# Reviewing a minibinder interface on a Prevotellaceae START-like protein

A tryptophan on one of the target's strands lies against the binder's fifth helix, in a site that holds several more tryptophans and is bordered by acidic residues. The target is a START-like domain-containing protein from Prevotellaceae, and the binder is an 86-residue minibinder. All structures and binding outcomes here are computer predictions, not measurements.

Target sequence: MEKNKVNIEHELRSKSAGFIWSMLSTPEGLAKWLSDEVRLNGDLFTFTWGNVWSDHEIRTSAVIDKKKFDYIRFRWCGEEYKDTYWELKMNKSDVTGDFVLMITDFAPEGEKDTVVDIWQANLSALRRATGL

Starting binder sequence: PPTAEEFLREAERSPDPSARRFAAALRRGLGSSPSEFFRLLRREARLHRGDEEVRRIAIRAIYLVFLGEFGFPEYYVPWIRRAVFA

Co-folded model of the target and the binder:
Amino acid sequence: MEKNKVNIEHELRSKSAGFIWSMLSTPEGLAKWLSDEVRLNGDLFTFTWGNVWSDHEIRTSAVIDKKKFDYIRFRWCGEEYKDTYWELKMNKSDVTGDFVLMITDFAPEGEKDTVVDIWQANLSALRRATGL
Amino acid sequence: PPTAEEFLREAERSPDPSARRFAAALRRGLGSSPSEFFRLLRREARLHRGDEEVRRIAIRAIYLVFLGEFGFPEYYVPWIRRAVFA
């Protein structure tokens, strides 16, 4: 199902494929920008926002496909549509040699702009925490 | 559960003046597009940063509006909250 697909591109400020990949694919890397804590058990990522002693949120997302130095694709637990996912992909430009983070996500009908705004906030956190 | 309008009208009766103004601003923004409401919510939350009652109202509005009216899946709530309170 390609309905409501969102594509976002973000130019990265690093030449290190290893560093970039670690920020996209590891609990330690994702905890720098997507949530406050991240745990990985098998293929299941558990994201925690906030303080577990007070106001917090916990959500889980399963890795459904990945290729080192290329992309990692996730599906949120509880998602009813089997064709929806979210994906972080690093791509090296043939023109500039610079890396680009390519994000794919799916938005509810009519909500693409809001999902883009949400991802821009996450990307601001990435830039602030890592320089990417 | 109340509608977003019912909740916000009740919040306009808060003893906290900032919470009253915040709730009124959000209620006037009901009926906006999701993107417009998101940006309104983020802007207004920044004006009242640190106010505990404003934060409580904002979190409830996120659930009532984004999940209840706009149909966002529950798993987006943490990112919406983070973006609003950043």
């Amino acid at each position: 199902m390609e309905k409501n697909k969102v594509n976002i591109e973000h130019e990265l400020r690093s030449k290190s494929a290893g560093f970039i990949w670690s920020m996209l694919s590891t609990p330690e890397g994702l905890a720098k920008w997507l949530s406050d804590e991240v745990r990985l058990n098998g293929d299941l990522f558990t994201f925690t926002w906030g303080n577990v002693w007070s106001d917090h949120e916990i959500r889980t997302s399963a890795v459904i496909d990945k290729k080192k130095f290329d992309y990692i694709r996730f599906r949120w637990c509880g998602e009813e549509y089997k064709d929806t996912y979210w994906e972080l992909k690093m791509n090296k430009s043939d023109v500039t040699g610079d890396f680009v983070l390519m994000i794919t996500d799916f938005a509810p009908e009519g909500e693409k702009d809001t999902v883009v705004d949400i991802w821009q906030a996450n990307l601001s956190a990435l830039r602030r925490a890592t320089g990417l | 559960p109340p509608t977003a309008e019912e909740f916000l009208r009740e919040a306009e009766r808060s003893p906290d003046p900032s919470a009253r103004r915040f709730a009124a601003a959000l209620r006037r923004g009901l009926g906006s597009s999701p993107s417009e409401f998101f940006r309104l919510l983020r802007r207004e939350a920044r004006l009242h940063r640190g106010d505990e009652e404003v934060r409580r109202i904002a979190i409830r509005a996120i659930y009532l509006v984004f999940l209840g009216e706009f149909g966002f899946p529950e798993y987006y709530v943490p990112w919406i909250r983070r973006a609003v309170f950043a």

Each variant makes one substitution in the running best, which begins as the starting design.

## Helix 5 and the tryptophan cluster

The variant with W to V at position 79 is predicted to lower affinity. The binder's W79, on helix 5, nestles among target L34, W49, W76, W86, I118, W119 and N122 and hydrogen-bonds to the L34 backbone. Valine only grazes W76, I118 and N122, which suggests that a hydrophobic side chain also needs reach here. W79 stays.

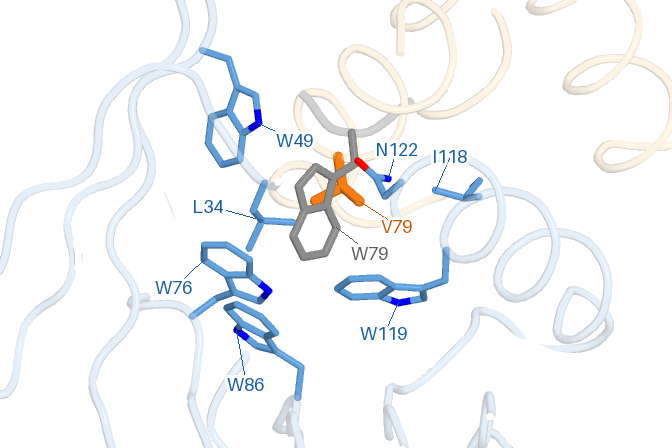
W to V at position 79, with the old side chain gray, the new one orange, and target residues including L34, W49 and W76 blue. Each close-up shows one of several predicted models, with close polar atoms joined by dashes; the description keeps to bonds found in a majority of the models.

W to T at position 79: a worse binder in the prediction. Threonine rests against target I118 and makes a backbone hydrogen bond to N122, but gives up all the tryptophan contacts. It is probably too short for the pocket, like valine, and is dropped.

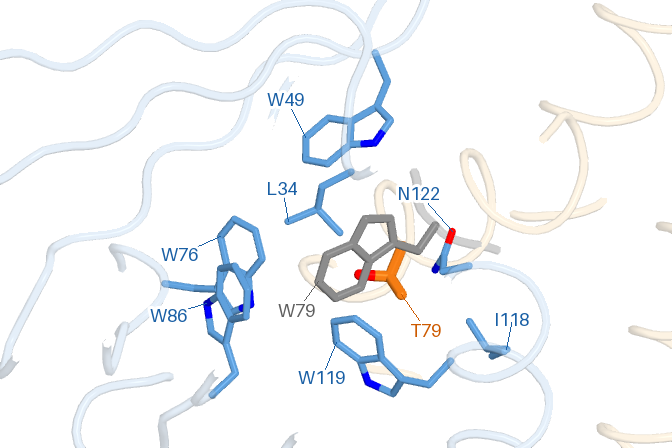
W to T at position 79, among target residues including W76, I118 and N122.

With V to R at position 77 applied, binding is expected to fall. The helix 5 valine lightly brushes target E57 and R59. Arginine forms a salt bridge with E57 but brings its positive charge near R59, and binder Y63 loses its own hydrogen bond to E57. Repulsion and competition may outweigh the new pairing. V77 is kept.

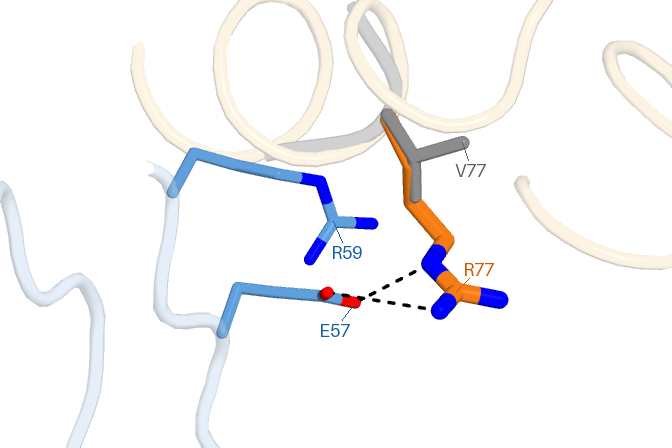
V to R at position 77, beside target E57 and R59.

The model says P to G at position 78 greatly strengthens the interface. Proline lies against target W49, E57 and R59, whereas glycine makes a backbone hydrogen bond to W49. Removing the rigid ring may let helix 5 settle more comfortably against the strands. On helix 3, binder F38 and R42 also gain contact with target A121. This variant becomes the running best.

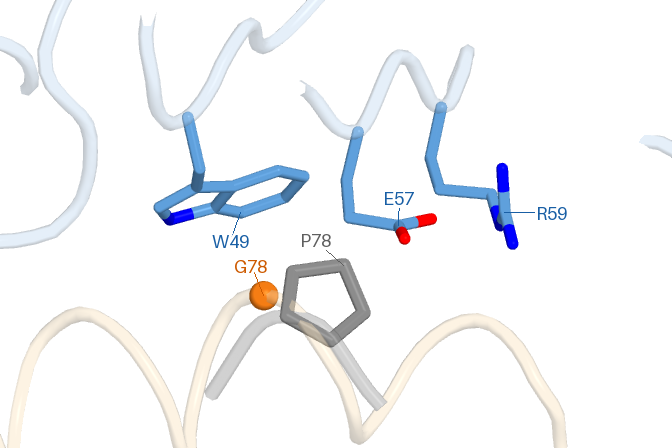
P to G at position 78, with target W49, E57 and R59.

The binder is changed by W to S at position 79, and what follows is severe impairment of predicted binding. In the running best, W79 touches target L34, W49, W76, W86 and W119. Serine retains only the backbone hydrogen bond to target N122, probably leaving the aromatic pocket unfilled. The substitution is discarded.

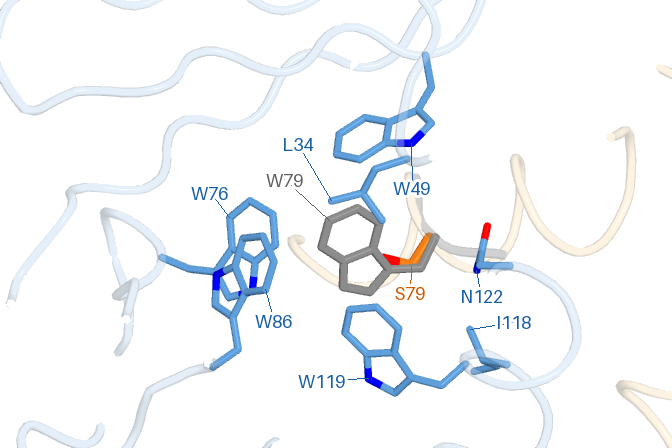
W to S at position 79, with target residues including W49, W76, W86 and W119.

The variant with R to H at position 81 is computed to lower affinity. Binder R81, on helix 5, lies against target D55 and forms a salt bridge with it, while histidine touches target W49 instead. A short, mostly neutral ring may suit this edge less than a long, flexible chain, though the substitution cannot separate shape from charge. R81 remains.

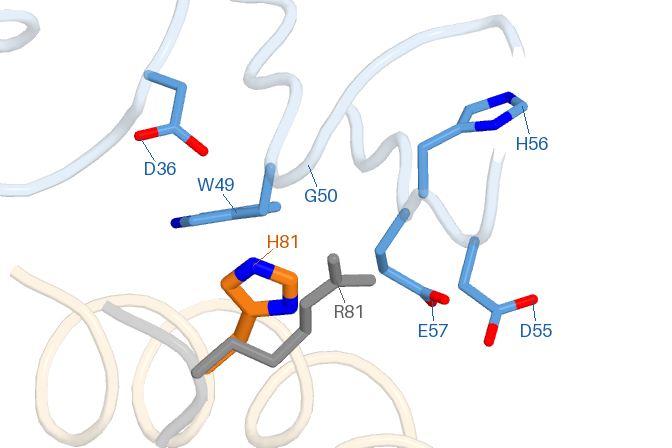
R to H at position 81, near target W49, D55, H56 and E57.

## Helix 3 and the target's aspartates

S to R at position 35: essentially no change in predicted binding. The helix 3 serine already hydrogen-bonds to target D117 and, through its backbone, to T114. Arginine keeps the backbone bond and forms salt bridges with target D113 and D117. The cost of ordering and desolvating a long charged side chain may cancel that gain. S35 stays.

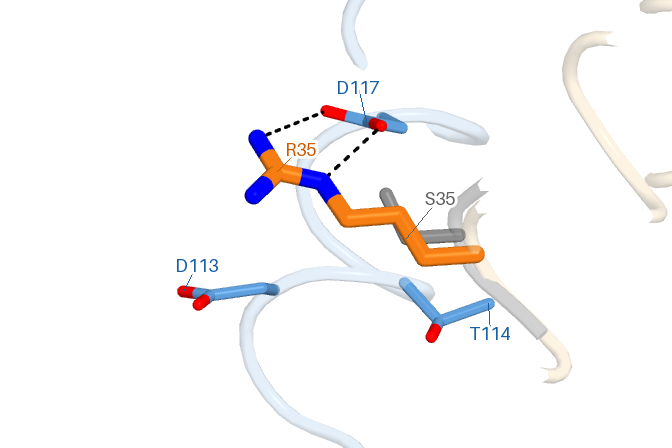
S to R at position 35, with target D113, T114 and D117.

## Along helix 5

With Y to S at position 75 applied, modelled binding is enhanced. Both side chains contact target W76 and Y81, but with serine the binder's backbone hydrogen-bonds to Y81 from positions 74 and 75. The smaller residue plausibly lets the start of helix 5 approach more closely. S75 joins G78 in the running best.

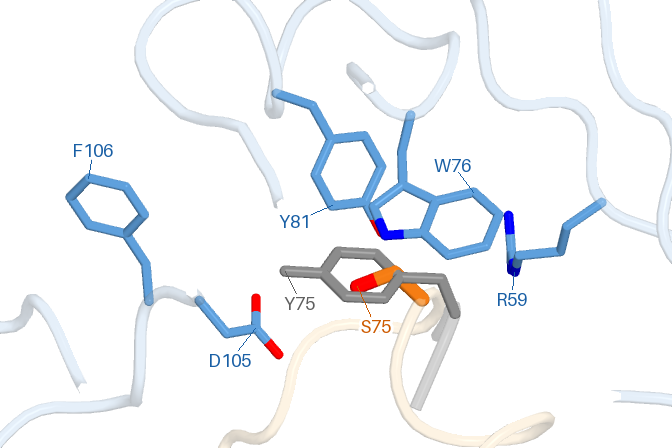
Y to S at position 75, near target R59, W76 and Y81.

The model says W to R at position 79 weakens the interface. Arginine reaches target W76 and W119 and forms a salt bridge with D105, but loses L34, W49 and W86. The binder's new backbone bonds to target Y81 also disappear. In this background the charge pair apparently fails to repay those losses, so W79 is retained.

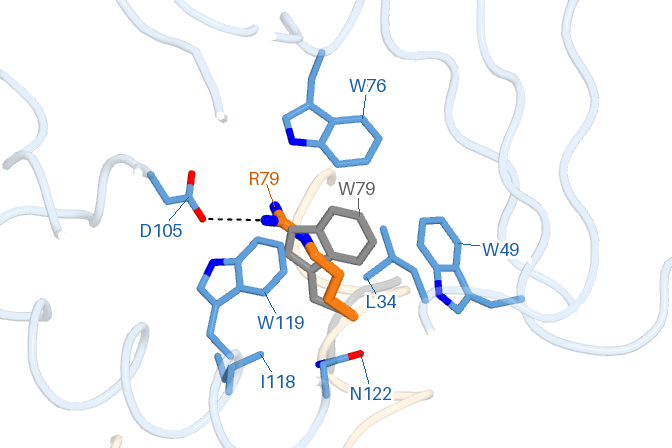
W to R at position 79, with target residues including W76, D105 and W119.

The binder is changed by R to N at position 82, and the predicted result is stronger binding. Arginine lies along the target loop from K32 to D36, with backbone hydrogen bonds and a salt bridge to D36. Asparagine keeps the bond to the target's W33 backbone and the L34 contact, touches W49 and hydrogen-bonds to N122. A compact amide linking the loop to the target's helix seems to fit better, even without the salt bridge. N82 is carried forward.

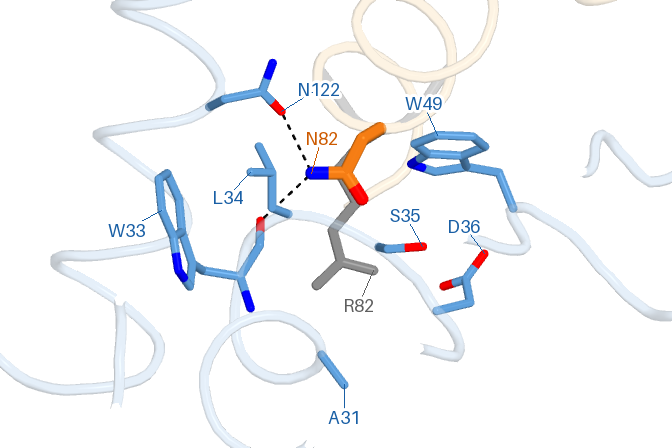
R to N at position 82, among target W33, L34, D36, W49 and N122.

The variant with W to R at position 79, now made alongside N82, is predicted to preserve affinity. Arginine makes the same contacts with target W76, W119 and D105 as before, but this time binder S75 holds on to target Y81. Only position 82 differs between the two backgrounds, so removing that nearby positive charge may make R79 easier to accommodate. The running best is unchanged.

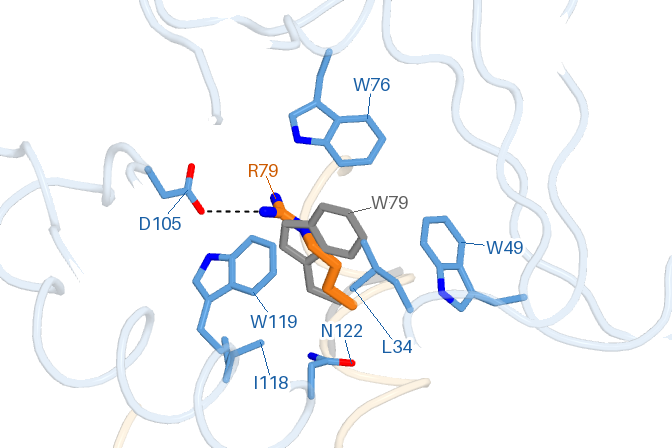
W to R at position 79, near target W76, D105, W119 and N122.

## Helix 3 opposite the target's helix

R to N at position 42: no appreciable change in computed binding. The helix 3 arginine rests on target A121 but sits near the like charge of target R128. Asparagine removes that charge and most of the contact. The effects may cancel, or both may be small. R42 stays.

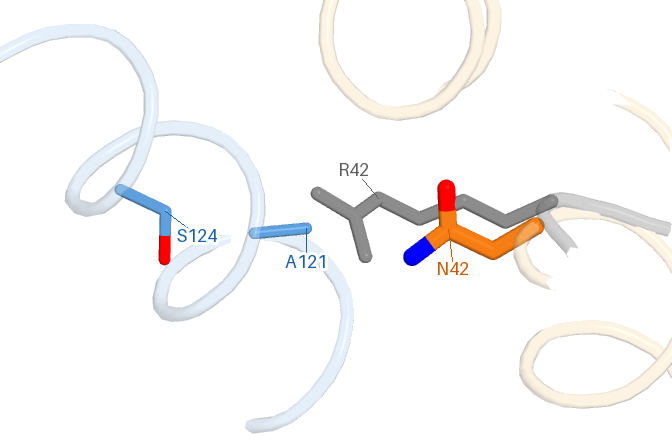
R to N at position 42, with target A121 and S124.

## Around the target's D55 loop

With R to M at position 81 applied, binding is expected to hold. At this stage arginine touches target W49 and H56 and engages D55 through a salt bridge and a hydrogen bond to its backbone. Methionine keeps only W49, while binder E74 gains contacts with target R59 and Y81. The salt bridge therefore looks dispensable here, and histidine's earlier result may reflect its shape or its different background. Methionine is not adopted.

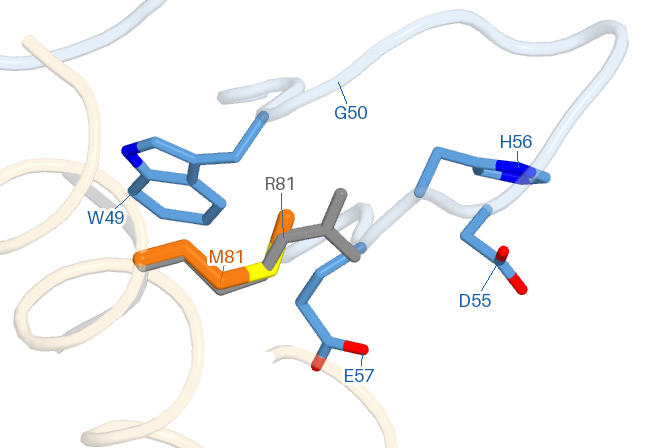
R to M at position 81, beside target W49, D55 and H56.

The model says R to F at position 55 leaves the interface about as strong. On helix 4, arginine only skims target G50, and phenylalanine only skims target D55. The position is probably too peripheral for its chemistry to matter much, and R55 remains.

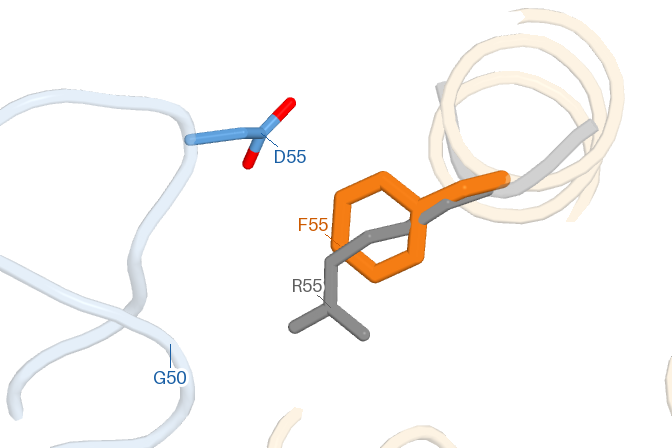
R to F at position 55, with target G50 and D55.

## The aromatic pocket and its borders

The binder is changed by W to Y at position 79, with no net effect on predicted binding. Tyrosine keeps target L34, W76 and W119 and adds a hydrogen bond to W76, while losing W49 and W86. Its ring seems to reach far enough into the pocket to stand in for tryptophan. The running best keeps W79.

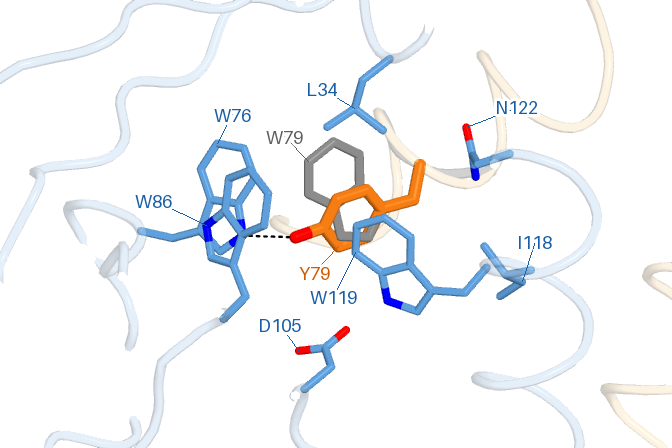
W to Y at position 79, among target residues including L34, W76 and W119.

The variant with A to M at position 86 is modelled as preserving affinity. The binder's last residue trades a backbone hydrogen bond to target R128 for contact with target A125. This looks like an even exchange at a chain end that may be mobile, and A86 stays.

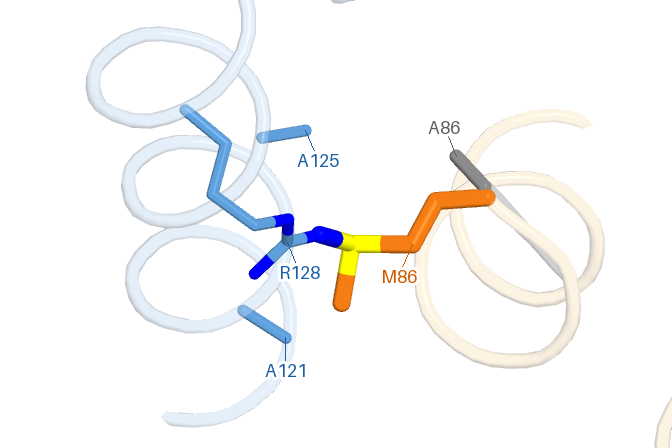
A to M at position 86, with target A121, A125 and R128.

F to Q at position 72: a far worse binder, by prediction. From the loop before helix 5, phenylalanine covers target P108, E111 and T114. Glutamine offers only a hydrogen bond to E111, and binder S35 and P73 lose contact with target T114 and Y81, respectively. The broad ring probably seats this end of the interface in a way that a flexible amide cannot. F72 is retained.

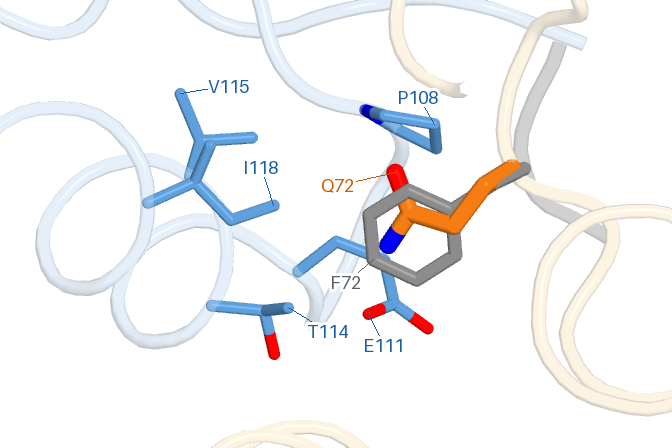
F to Q at position 72, near target P108, E111 and T114.

With N to F at position 82 applied, computed binding is sharply reduced. Phenylalanine spreads over target W33, L34, S35, D36 and W49, but cannot make asparagine's hydrogen bonds to the W33 backbone and N122. Since arginine also bonds to that backbone, a likely explanation is that the bulky ring covers polar groups without satisfying them. N82 stays.

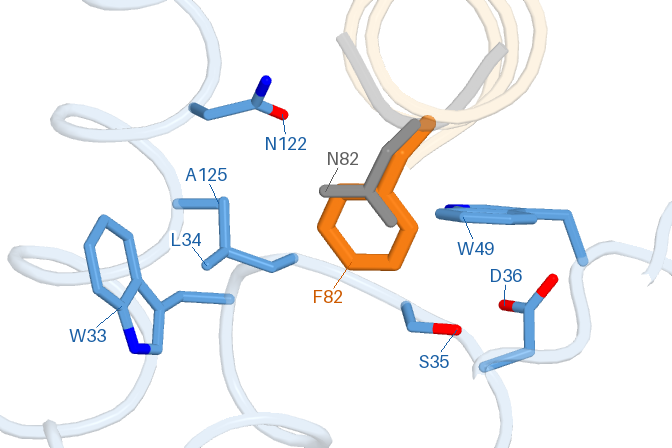
N to F at position 82, with target W33, L34, S35, D36, W49 and N122.

The model says P to K at position 34 leaves the strength of the interface intact. The helix 3 proline touches target E111 and T114. Lysine adds a salt bridge to E111 but gives up T114, and binder W79 loses contact with target W49. As at position 35, an added charge pair seems to bring little overall, and it is not carried forward.

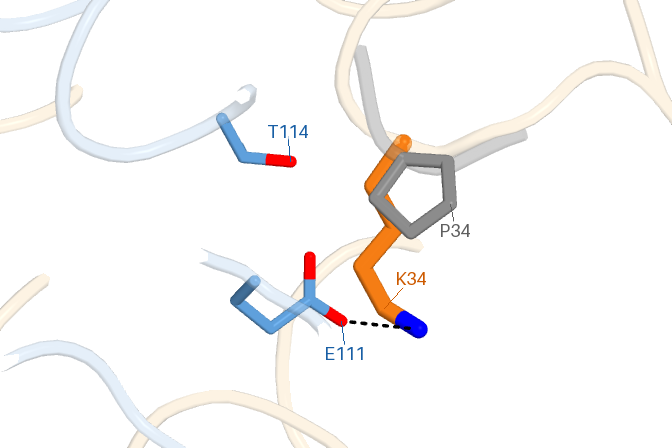
P to K at position 34, beside target E111 and T114.

## The whole interface

The overall best design combines P to G at position 78, Y to S at position 75 and R to N at position 82. It is predicted to bind far better than the starting design, and its interface is modelled with confidence.

Final binder sequence: PPTAEEFLREAERSPDPSARRFAAALRRGLGSSPSEFFRLLRREARLHRGDEEVRRIAIRAIYLVFLGEFGFPESYVGWIRNAVFA

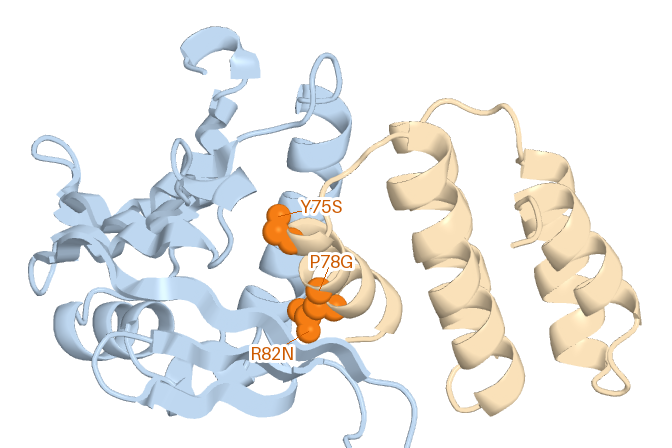
The final complex, with the target pale blue, the binder pale orange and the side chains that differ from the start shown as orange spheres.

The predictions favor a binder anchored by helix 5 and the loop before it. Position 79 needs a side chain long enough to reach target W76 and W119: tryptophan serves, tyrosine is comparable, and arginine keeps pace only in the N82 background. Phenylalanine at position 72 provides another anchor, against target P108, E111 and T114. Around these, the predictions favor small residues that permit backbone hydrogen bonds, with glycine at 78 facing target W49 and serine at 75 facing target Y81. At 82 they favor asparagine, linking the target's W33 backbone to N122, and at 81 they accept a long, flexible arginine or methionine.

The same predictions argue against small residues at 79, glutamine at 72, phenylalanine at 82, histidine at 81, and arginine at 77 beside target R59. The substitutions tried at binder positions 34, 35, 42, 55 and 86 make little difference, even when they add salt bridges. In the model, this target rewards a filled aromatic pocket and well-placed hydrogen bonds more than extra charge pairs at the rim.